# Tuning a minibinder against a Saprospira grandis ABM domain

The starting design was an 82-residue helical minibinder, set against the helices and a strand of an ABM domain-containing protein from Saprospira grandis. All structures and effects on binding were computed rather than measured.

Starting design: RFDFDEFWSEFLRRFREFRRRNPRPSAAELRRFFREQMAELFREFFGNGRTFSAEEFREFVRAERRLRRFARDVLLLLALND

Target: MKEQKLTIVAQLEVKAEKVEFIKEELFKLVSATRLEEGCITYDLNQDLKDPNSFLIYELWESRALWEQHMQSEHLLAYREAAADALVQFSVQEMQGLEP

The predicted pose of the binder on its target:
Amino acid sequence: MKEQKLTIVAQLEVKAEKVEFIKEELFKLVSATRLEEGCITYDLNQDLKDPNSFLIYELWESRALWEQHMQSEHLLAYREAAADALVQFSVQEMQGLEP
Amino acid sequence: RFDFDEFWSEFLRRFREFRRRNPRPSAAELRRFFREQMAELFREFFGNGRTFSAEEFREFVRAERRLRRFARDVLLLLALND
């Protein structure tokens, strides 16, 4: 009866000269996103071997709430700020599995 | 690959159909319609691939901005003609 939780793995590679700028923007995004309805987990990670690569692990109560997040003002602001800093971006939509 | 021009043409077709079925929509009905179209943009963009180039990301940002501007303009016209 409850909507199924949604796992998101977002990955980005940024221009080397933009790494510190993007980290600050991502910290703002994380802080705002963690306050959203339906956000269970929103964890930013940097690759230990490639400092230009980041991964965000996300867990949402539902797809609808994740889609609401995708339209949020803070994510829009992030996308505007990041437009010239990204080299590559990926999003994987996943379902949690239980043993 | 995501095709913005194809999405935009389909969006305009959906908007014309929405207006035909709702010739005097409320602001709430319009906001719901545009929110649903924004969600569709995200689904189509992310549904056509898992990895996106810098150019594809910028095209997505431009598409989002264009749709938000269209929605804002339609809602403004409704308010001014009320």
């Amino acid at each position: 009866m409850k909507e199924q939780k949604l796992t998101i793995v977002a990955q980005l590679e940024v221009k080397a000269e933009k790494v510190e700028f993007i980290k600050e923007e991502l910290f703002k995004l994380v802080s705002a996103t963690r306050l959203e309805e339906g956000c269970i987990t929103y964890d930013l990670n940097q690759d230990l071997k490639d400092p230009n690569s980041f991964l965000i692990y996300e867990l949402w109560e539902s797809r609808a709430l994740w889609e609401q997040h995708m339209q949020s003002e803070h994510l829009l602001a992030y996308r505007e700020a990041a437009a010239d800093a990204l080299v590559q971006f990926s999003v994987q939509e996943m379902q949690g599995l239980e043993p | 690959r995501f095709d913005f021009d194809e999405f935009w043409s389909e969006f305009l077709r959906r908007f014309r159909e929405f207006r035909r079925r709702n010739p005097r929509p409320s602001a709430a009905e319009l906001r719901r319609f545009f929110r649903e179209q924004m969600a569709e943009l995200f689904r189509e963009f992310f549904g056509n691939g898992r990895t996106f180039s810098a150019e594809e990301f910028r095209e997505f940002v431009r598409a989002e901005r264009r749709l938000r501007r269209f929605a804002r303009d339609v809602l403004l016209l409704l308010a001014l003609n009320d």

The binder's helix 2 lay across target Glu67, Met70 and Gln71. The following loop and the start of helix 3 formed backbone hydrogen bonds with target strand residues Val87, Phe89 and Val91. Helix 3 then ran along target Leu76, Arg79, Glu80 and Ala83. Each step modified the working design, meaning the best one so far.

## Step 1: p.Ala54Gly + p.Phe57Tyr

In helix 3, Ala54 touched target Val87 and hydrogen-bonded to its backbone, while Phe57 rested against target Arg79, Ala83 and Leu86. Computed binding went up, and both substitutions were kept. Gly54 retained the backbone bond, and Tyr57 additionally reached target Phe89, which binder Phe52 stopped leaning on. The helix may have seated better, though neither substitution was tested alone.

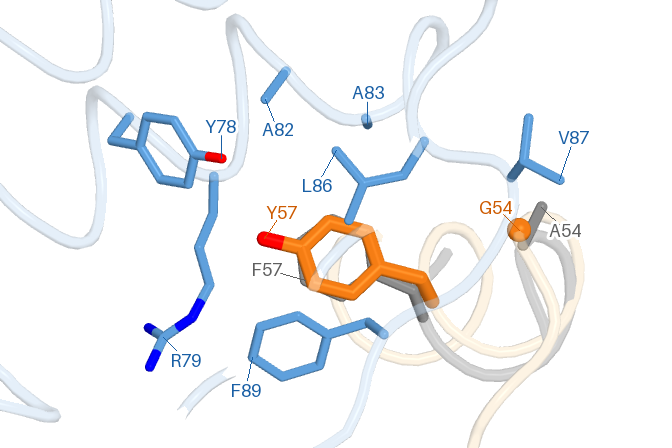
Substitutions p.Ala54Gly + p.Phe57Tyr, with old side chains gray, new ones orange, and target residues including Ala83, Val87 and Phe89 blue. The close-ups each come from a single predicted structure, whose polar contacts are dashed; the discussion ignores those that don't recur across predictions.

## Step 2: p.Met38Tyr + p.Gly54Met

Met38 in helix 2 grazed target Gln71, and Gly54 bonded to the backbone of target Val87. Predicted binding was far weaker, so the pair was dropped. Tyr38 met target Gln71, and Met54 contacted target Lys15, Leu86 and Val87. The added contacts did not explain the loss, although bulk at position 54 may have been awkward beside the strand.

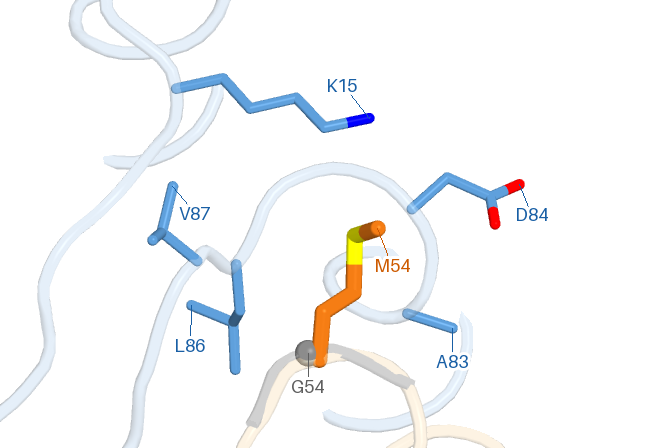
Substitution p.Gly54Met beside target Lys15, Leu86 and Val87.

## Step 3: p.Ser53Val + p.Tyr57Lys

Loop residue Ser53 brushed target Val87, while Tyr57 sat among target Arg79, Ala83, Leu86 and Phe89. Computed binding fell sharply, and the working design stood. The variant could not be placed reliably, leaving its contacts unknown. A lysine would plausibly be unwelcome in a largely nonpolar pocket bordered by arginine.

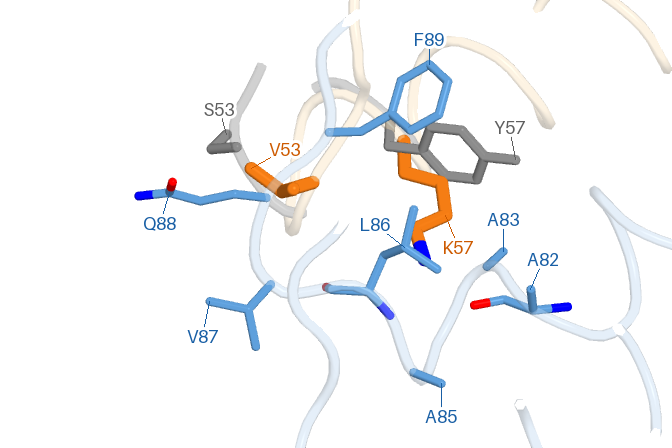
Substitutions p.Ser53Val + p.Tyr57Lys laid onto the earlier design's pose, near target Leu86, Val87 and Phe89.

## Step 4: p.Tyr57Leu + p.Val61Asp

Tyr57 occupied that same pocket, and Val61, a helical turn along, touched target Arg79, Glu80 and Ala83. Predicted binding was about the same, and neither substitution was kept. Leu57 contacted target Leu86 and Phe89, and Asp61 formed a salt bridge with target Arg79, while binder Arg65 lost its bridge to target Glu80. Leucine probably preserved enough nonpolar contact, though the aspartate could have offset a loss.

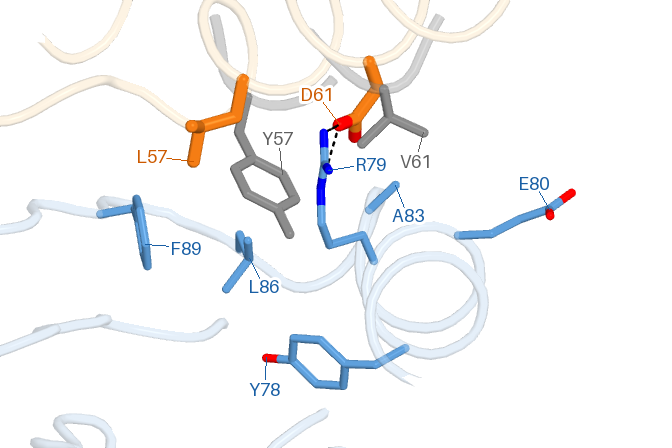
Substitutions p.Tyr57Leu + p.Val61Asp with target Arg79, Leu86 and Phe89.

## Step 5: p.Arg43Lys + p.Tyr57Asp

Arg43 in helix 2 only just reached target Glu67, and Tyr57 filled its pocket. This pair sent computed binding far down and was discarded. Lys43 had no lasting contact. Asp57 paired with target Arg79 and touched Leu86, but lost target Ala83 and Phe89. A salt bridge apparently could not replace nonpolar contact here.

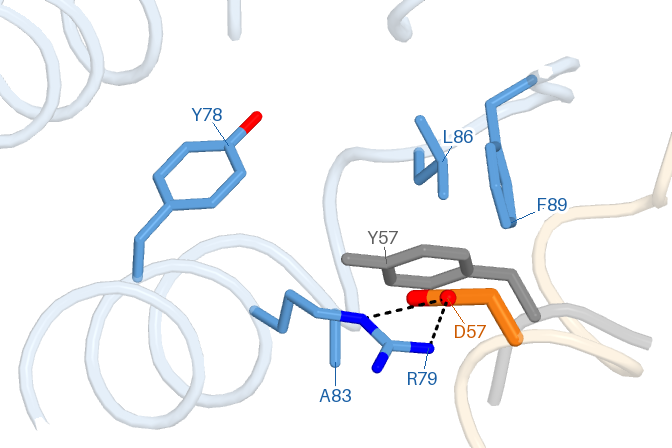
Substitution p.Tyr57Asp among target Arg79, Ala83, Leu86 and Phe89.

## Step 6: p.Arg35Met + p.Met38Leu

In helix 2, Arg35 made a backbone hydrogen bond with target Gln71, which Met38 skimmed. Predicted binding hardly moved, so the working design stayed. Both new side chains rested against target Gln71, while binder Val61 lost touch with target Arg79 and Glu80. Gains and losses may have cancelled.

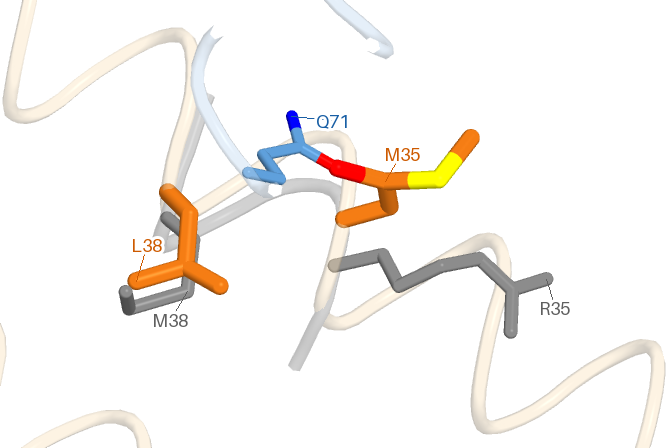
Substitutions p.Arg35Met + p.Met38Leu next to target Gln71.

## Step 7: p.Glu10Arg + p.Asn48Gly + p.Arg50Lys

Glu10 in helix 1 and Asn48 in the loop had no persistent target contact, and Arg50 brushed target Phe89 and Ser90. With computed binding essentially unchanged, the set was left behind. Lys50 also grazed target Val91, and the other two stayed clear, suggesting that these side chains contributed little.

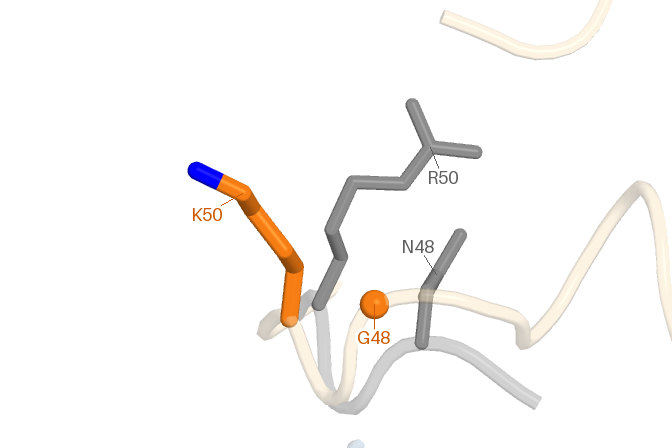
Substitutions p.Asn48Gly + p.Arg50Lys, with no target residue close enough to draw.

## Step 8: p.Phe46Leu + p.Phe52Leu

Phe46 in helix 2 leaned on target Phe89, and loop residue Phe52 hydrogen-bonded to that residue's backbone. Predicted binding was stronger, and both leucines entered the working design. They preserved those interactions, while binder Phe42 gained contact with target Val91 and binder Arg35 settled against target Gln71. Smaller nonpolar side chains perhaps let their neighbours fit more closely.

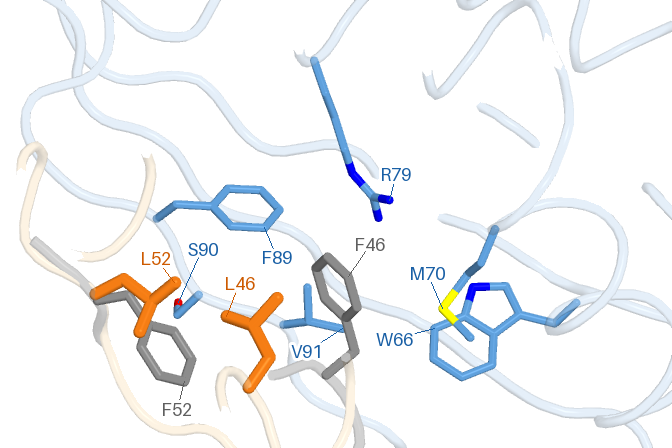
Substitutions p.Phe46Leu + p.Phe52Leu near target Met70, Phe89 and Val91.

## Step 9: p.Glu29Gln + p.Arg35Met

Glu29 in helix 2 lay off the interface, whereas Arg35 touched and hydrogen-bonded to target Gln71. Computed binding held level, and the pair was not adopted. Met35 kept the contact without the bond, and binder Arg68 gained a bond to the backbone of target Gln71. Arginine seemed dispensable at position 35.

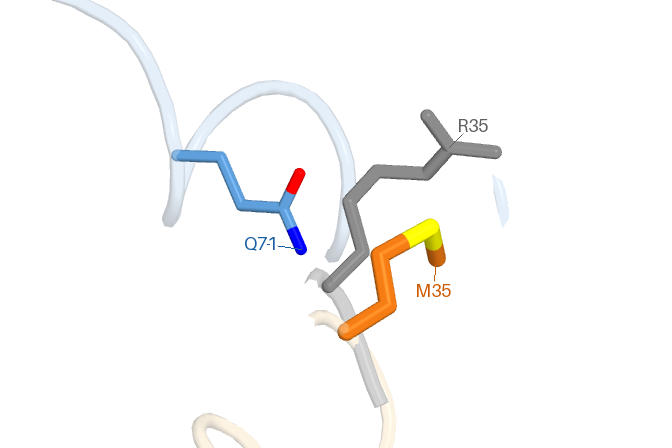
Substitution p.Arg35Met beside target Gln71.

## Step 10: p.Met38Lys + p.Arg50Gln

Met38 now rested on target Gln71, and Arg50 skimmed target Phe89 and Ser90. No real change in predicted binding followed, and neither substitution was retained. The new residues made similar contacts, although binder Phe42 traded target Trp66 and Val91 for Gln71. Both positions appeared tolerant of a change in charge.

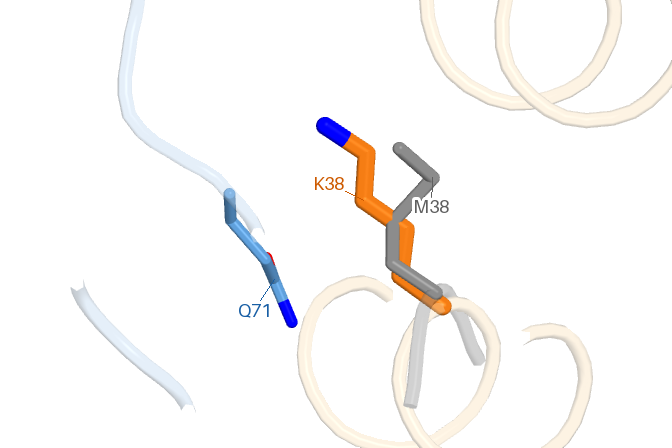
Substitution p.Met38Lys alongside target Gln71.

## Step 11: p.Arg35Ala + p.Ala39Leu + p.Arg50Lys

Arg35 engaged target Gln71, Ala39 in helix 2 had no stable target partner, and Arg50 grazed the target strand. Computed binding rose, and all three substitutions were carried forward. Ala35 still touched target Gln71, and Lys50 remained peripheral. Leu39 reached target Glu67 and Met70, while binder Arg43 regained its starting salt bridge with target Glu67. Leucine filling unused space was a likely explanation, but its effect was not isolated.

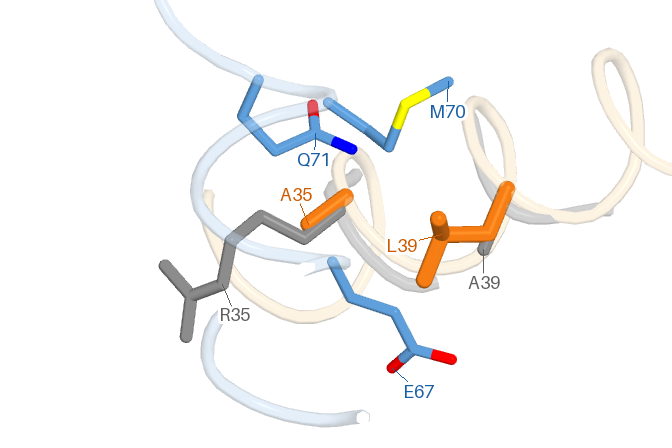
Substitutions p.Arg35Ala + p.Ala39Leu with target Glu67, Met70 and Gln71.

## Step 12: p.Met38Arg + p.Arg72Asp

Met38 lay against target Gln71, while Arg72 in helix 3 made no regular target contact. Predicted binding was comparable, so the pair was set aside. Arg38 hydrogen-bonded to target Gln71, and Asp72 stayed clear. The bond may have gained little because water could satisfy the same polar groups.

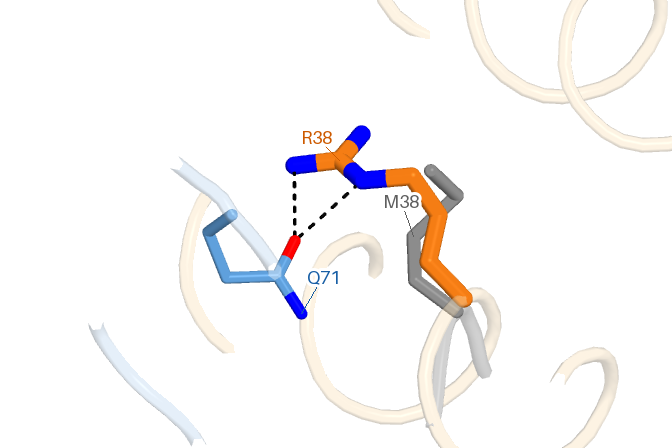
Substitution p.Met38Arg near target Gln71.

## Step 13: p.Gly54Met + p.Arg65Lys

Gly54 bonded to the backbone of target Val87, and Arg65 in helix 3 paired with target Glu80. Computed binding went down, and the variant was dropped. Met54 added contacts with target Leu86 and Val87, while Lys65 touched target Glu80 without a salt bridge. Binder Arg58 shifted from target Ala83 to Asp84. As in step 2, methionine may have disturbed the helix's seating, though another substitution accompanied it both times.

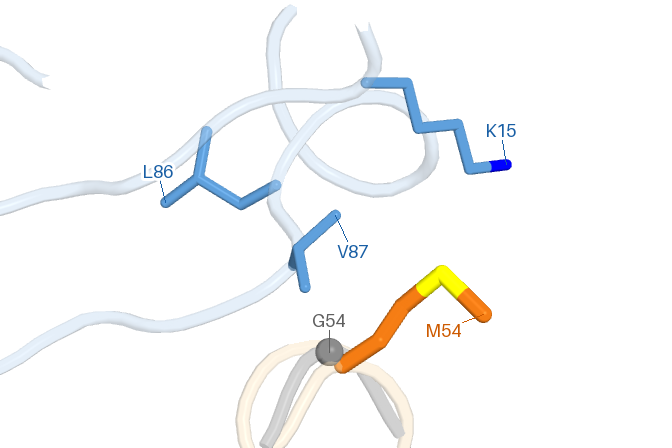
Substitution p.Gly54Met with target Lys15, Leu86 and Val87.

## Step 14: p.Glu40Arg + p.Phe60Tyr

Glu40 in helix 2 lacked a target partner, and Phe60 in helix 3 leaned on target Arg79. Predicted binding stayed much as it was, and the working design was unchanged. Arg40 remained off the interface and Tyr60 kept the same contact, so its hydroxyl apparently added little.

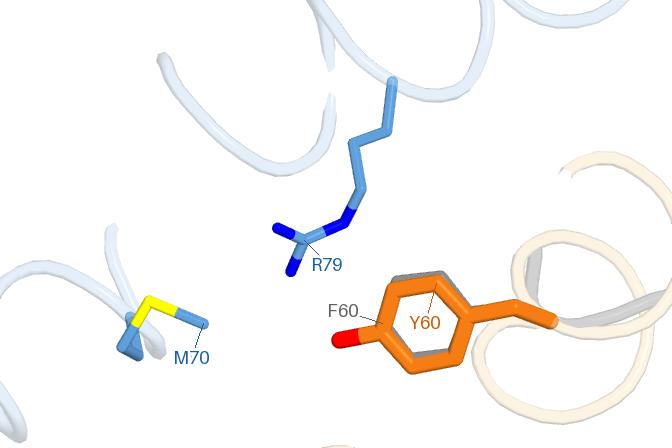
Substitution p.Phe60Tyr beside target Met70 and Arg79.

## Step 15: p.Ser9Ala + p.Arg32Glu + p.Arg58Lys

Ser9 in helix 1 and Arg32 in helix 2 were outside the interface. Arg58 in helix 3 touched target Ala83 and bonded to its backbone, close to the like charge of target Lys15. Computed binding was similar, and nothing was kept. Of the new residues, only Lys58 engaged the target, pairing with Asp84, while binder Arg43 lost its salt bridge. The exchange was probably about even.

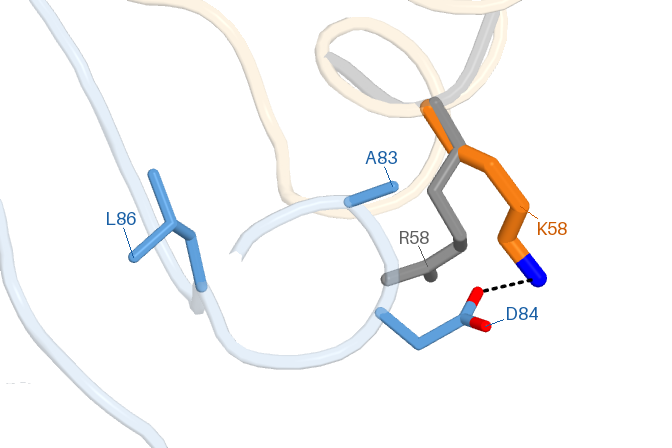
Substitution p.Arg58Lys near target Ala83, Asp84 and Leu86.

## Step 16: p.Arg43Ile + p.Tyr57His

Arg43 paired with target Glu67, and Tyr57 contacted target Ala83, Leu86 and Phe89. Predicted binding came out weaker, and the pair was rejected. Ile43 lost contact with the target. His57 kept the pocket contacts and bonded to the backbone of target Ala83, which binder Arg58 released. The missing salt bridge or the smaller, more polar ring could have been responsible.

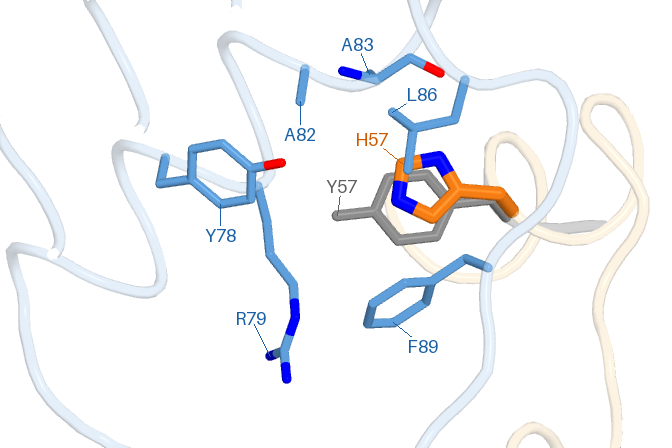
Substitution p.Tyr57His among target Ala83, Leu86 and Phe89.

## Step 17: p.Glu64Ile + p.Arg68Ile

In helix 3, Glu64 and Arg68 formed salt bridges with target Arg79 and Glu73, respectively, and both touched target Leu76. Computed binding scarcely changed, and the isoleucines were not adopted. Ile64 rested on target Arg79 and Ile68 on target Leu76. Nonpolar contact seemingly served about as well as the charge pairs.

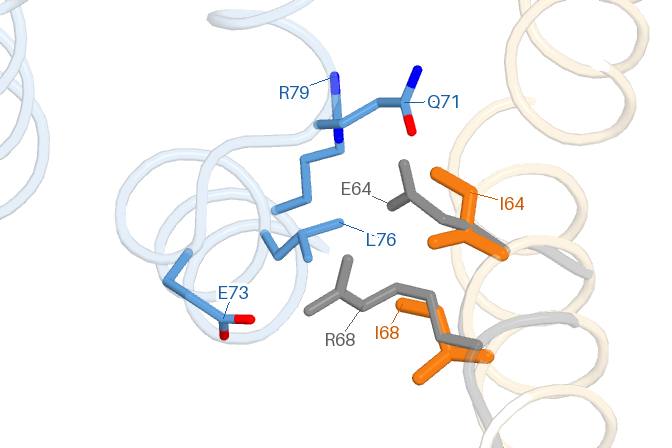
Substitutions p.Glu64Ile + p.Arg68Ile with target Glu73, Leu76 and Arg79.

## Step 18: p.Leu39Tyr + p.Phe42Leu

In helix 2, Leu39 touched target Glu67 and Met70, and Phe42 nestled among target Trp66, Met70 and Val91. Predicted binding weakened, so the working design stood. Tyr39 hydrogen-bonded to target Glu67 but left Met70. Leu42 contacted target Met70 and Gln71, missing Trp66 and Val91. Poorer coverage of this nonpolar patch was the likely cost.

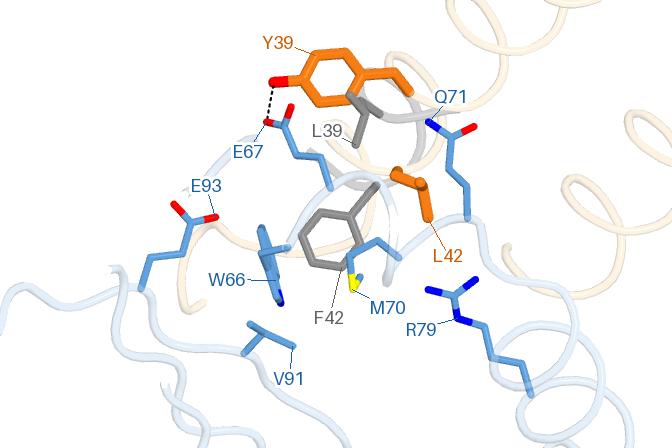
Substitutions p.Leu39Tyr + p.Phe42Leu near target Trp66, Glu67, Met70 and Val91.

## The resulting design

The best design came from step 11, with far stronger predicted binding than the start and a confidently modelled interface. It carried p.Arg35Ala + p.Ala39Leu + p.Phe46Leu + p.Arg50Lys + p.Phe52Leu + p.Ala54Gly + p.Phe57Tyr.

Final sequence: RFDFDEFWSEFLRRFREFRRRNPRPSAAELRRFFAEQMLELFREFLGNGKTLSGEEYREFVRAERRLRRFARDVLLLLALND

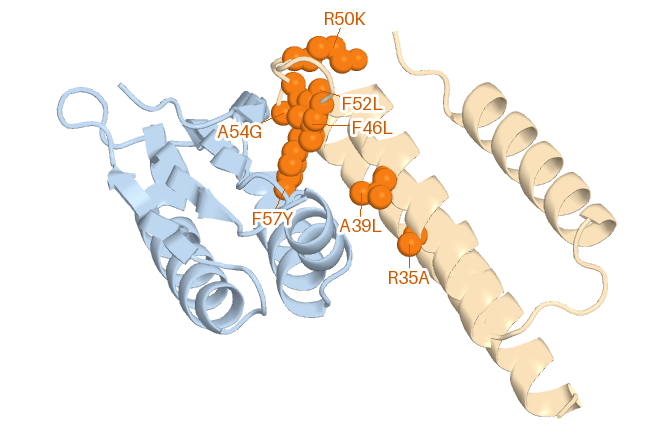
The whole final complex, with the target pale blue, the binder pale orange and side chains that differ from the start as orange spheres.

## What this target wanted from a binder

The predictions favored nonpolar coverage of target Trp66, Met70, Phe89 and Val91 by binder Leu39, Phe42 and Leu46. Beside this patch, binder Leu52 and Gly54 held the target strand through backbone hydrogen bonds. At binder position 57, the pocket formed by target Ala83, Leu86 and Phe89 suited a large, mostly nonpolar side chain such as tyrosine, with leucine tolerated alongside p.Val61Asp.

Binder positions 35, 38 and 50 accepted varied chemistry. Salt bridges from binder Arg43, Glu64, Arg65 and Arg68 complemented the target's charges, but each was lost in some variant with little change in computed binding.

Because substitutions always came in groups, the cautions remained inferences. The predictions favored avoiding methionine's bulk at binder position 54, a charged residue or histidine at 57, and the combination of tyrosine at 39 with leucine at 42.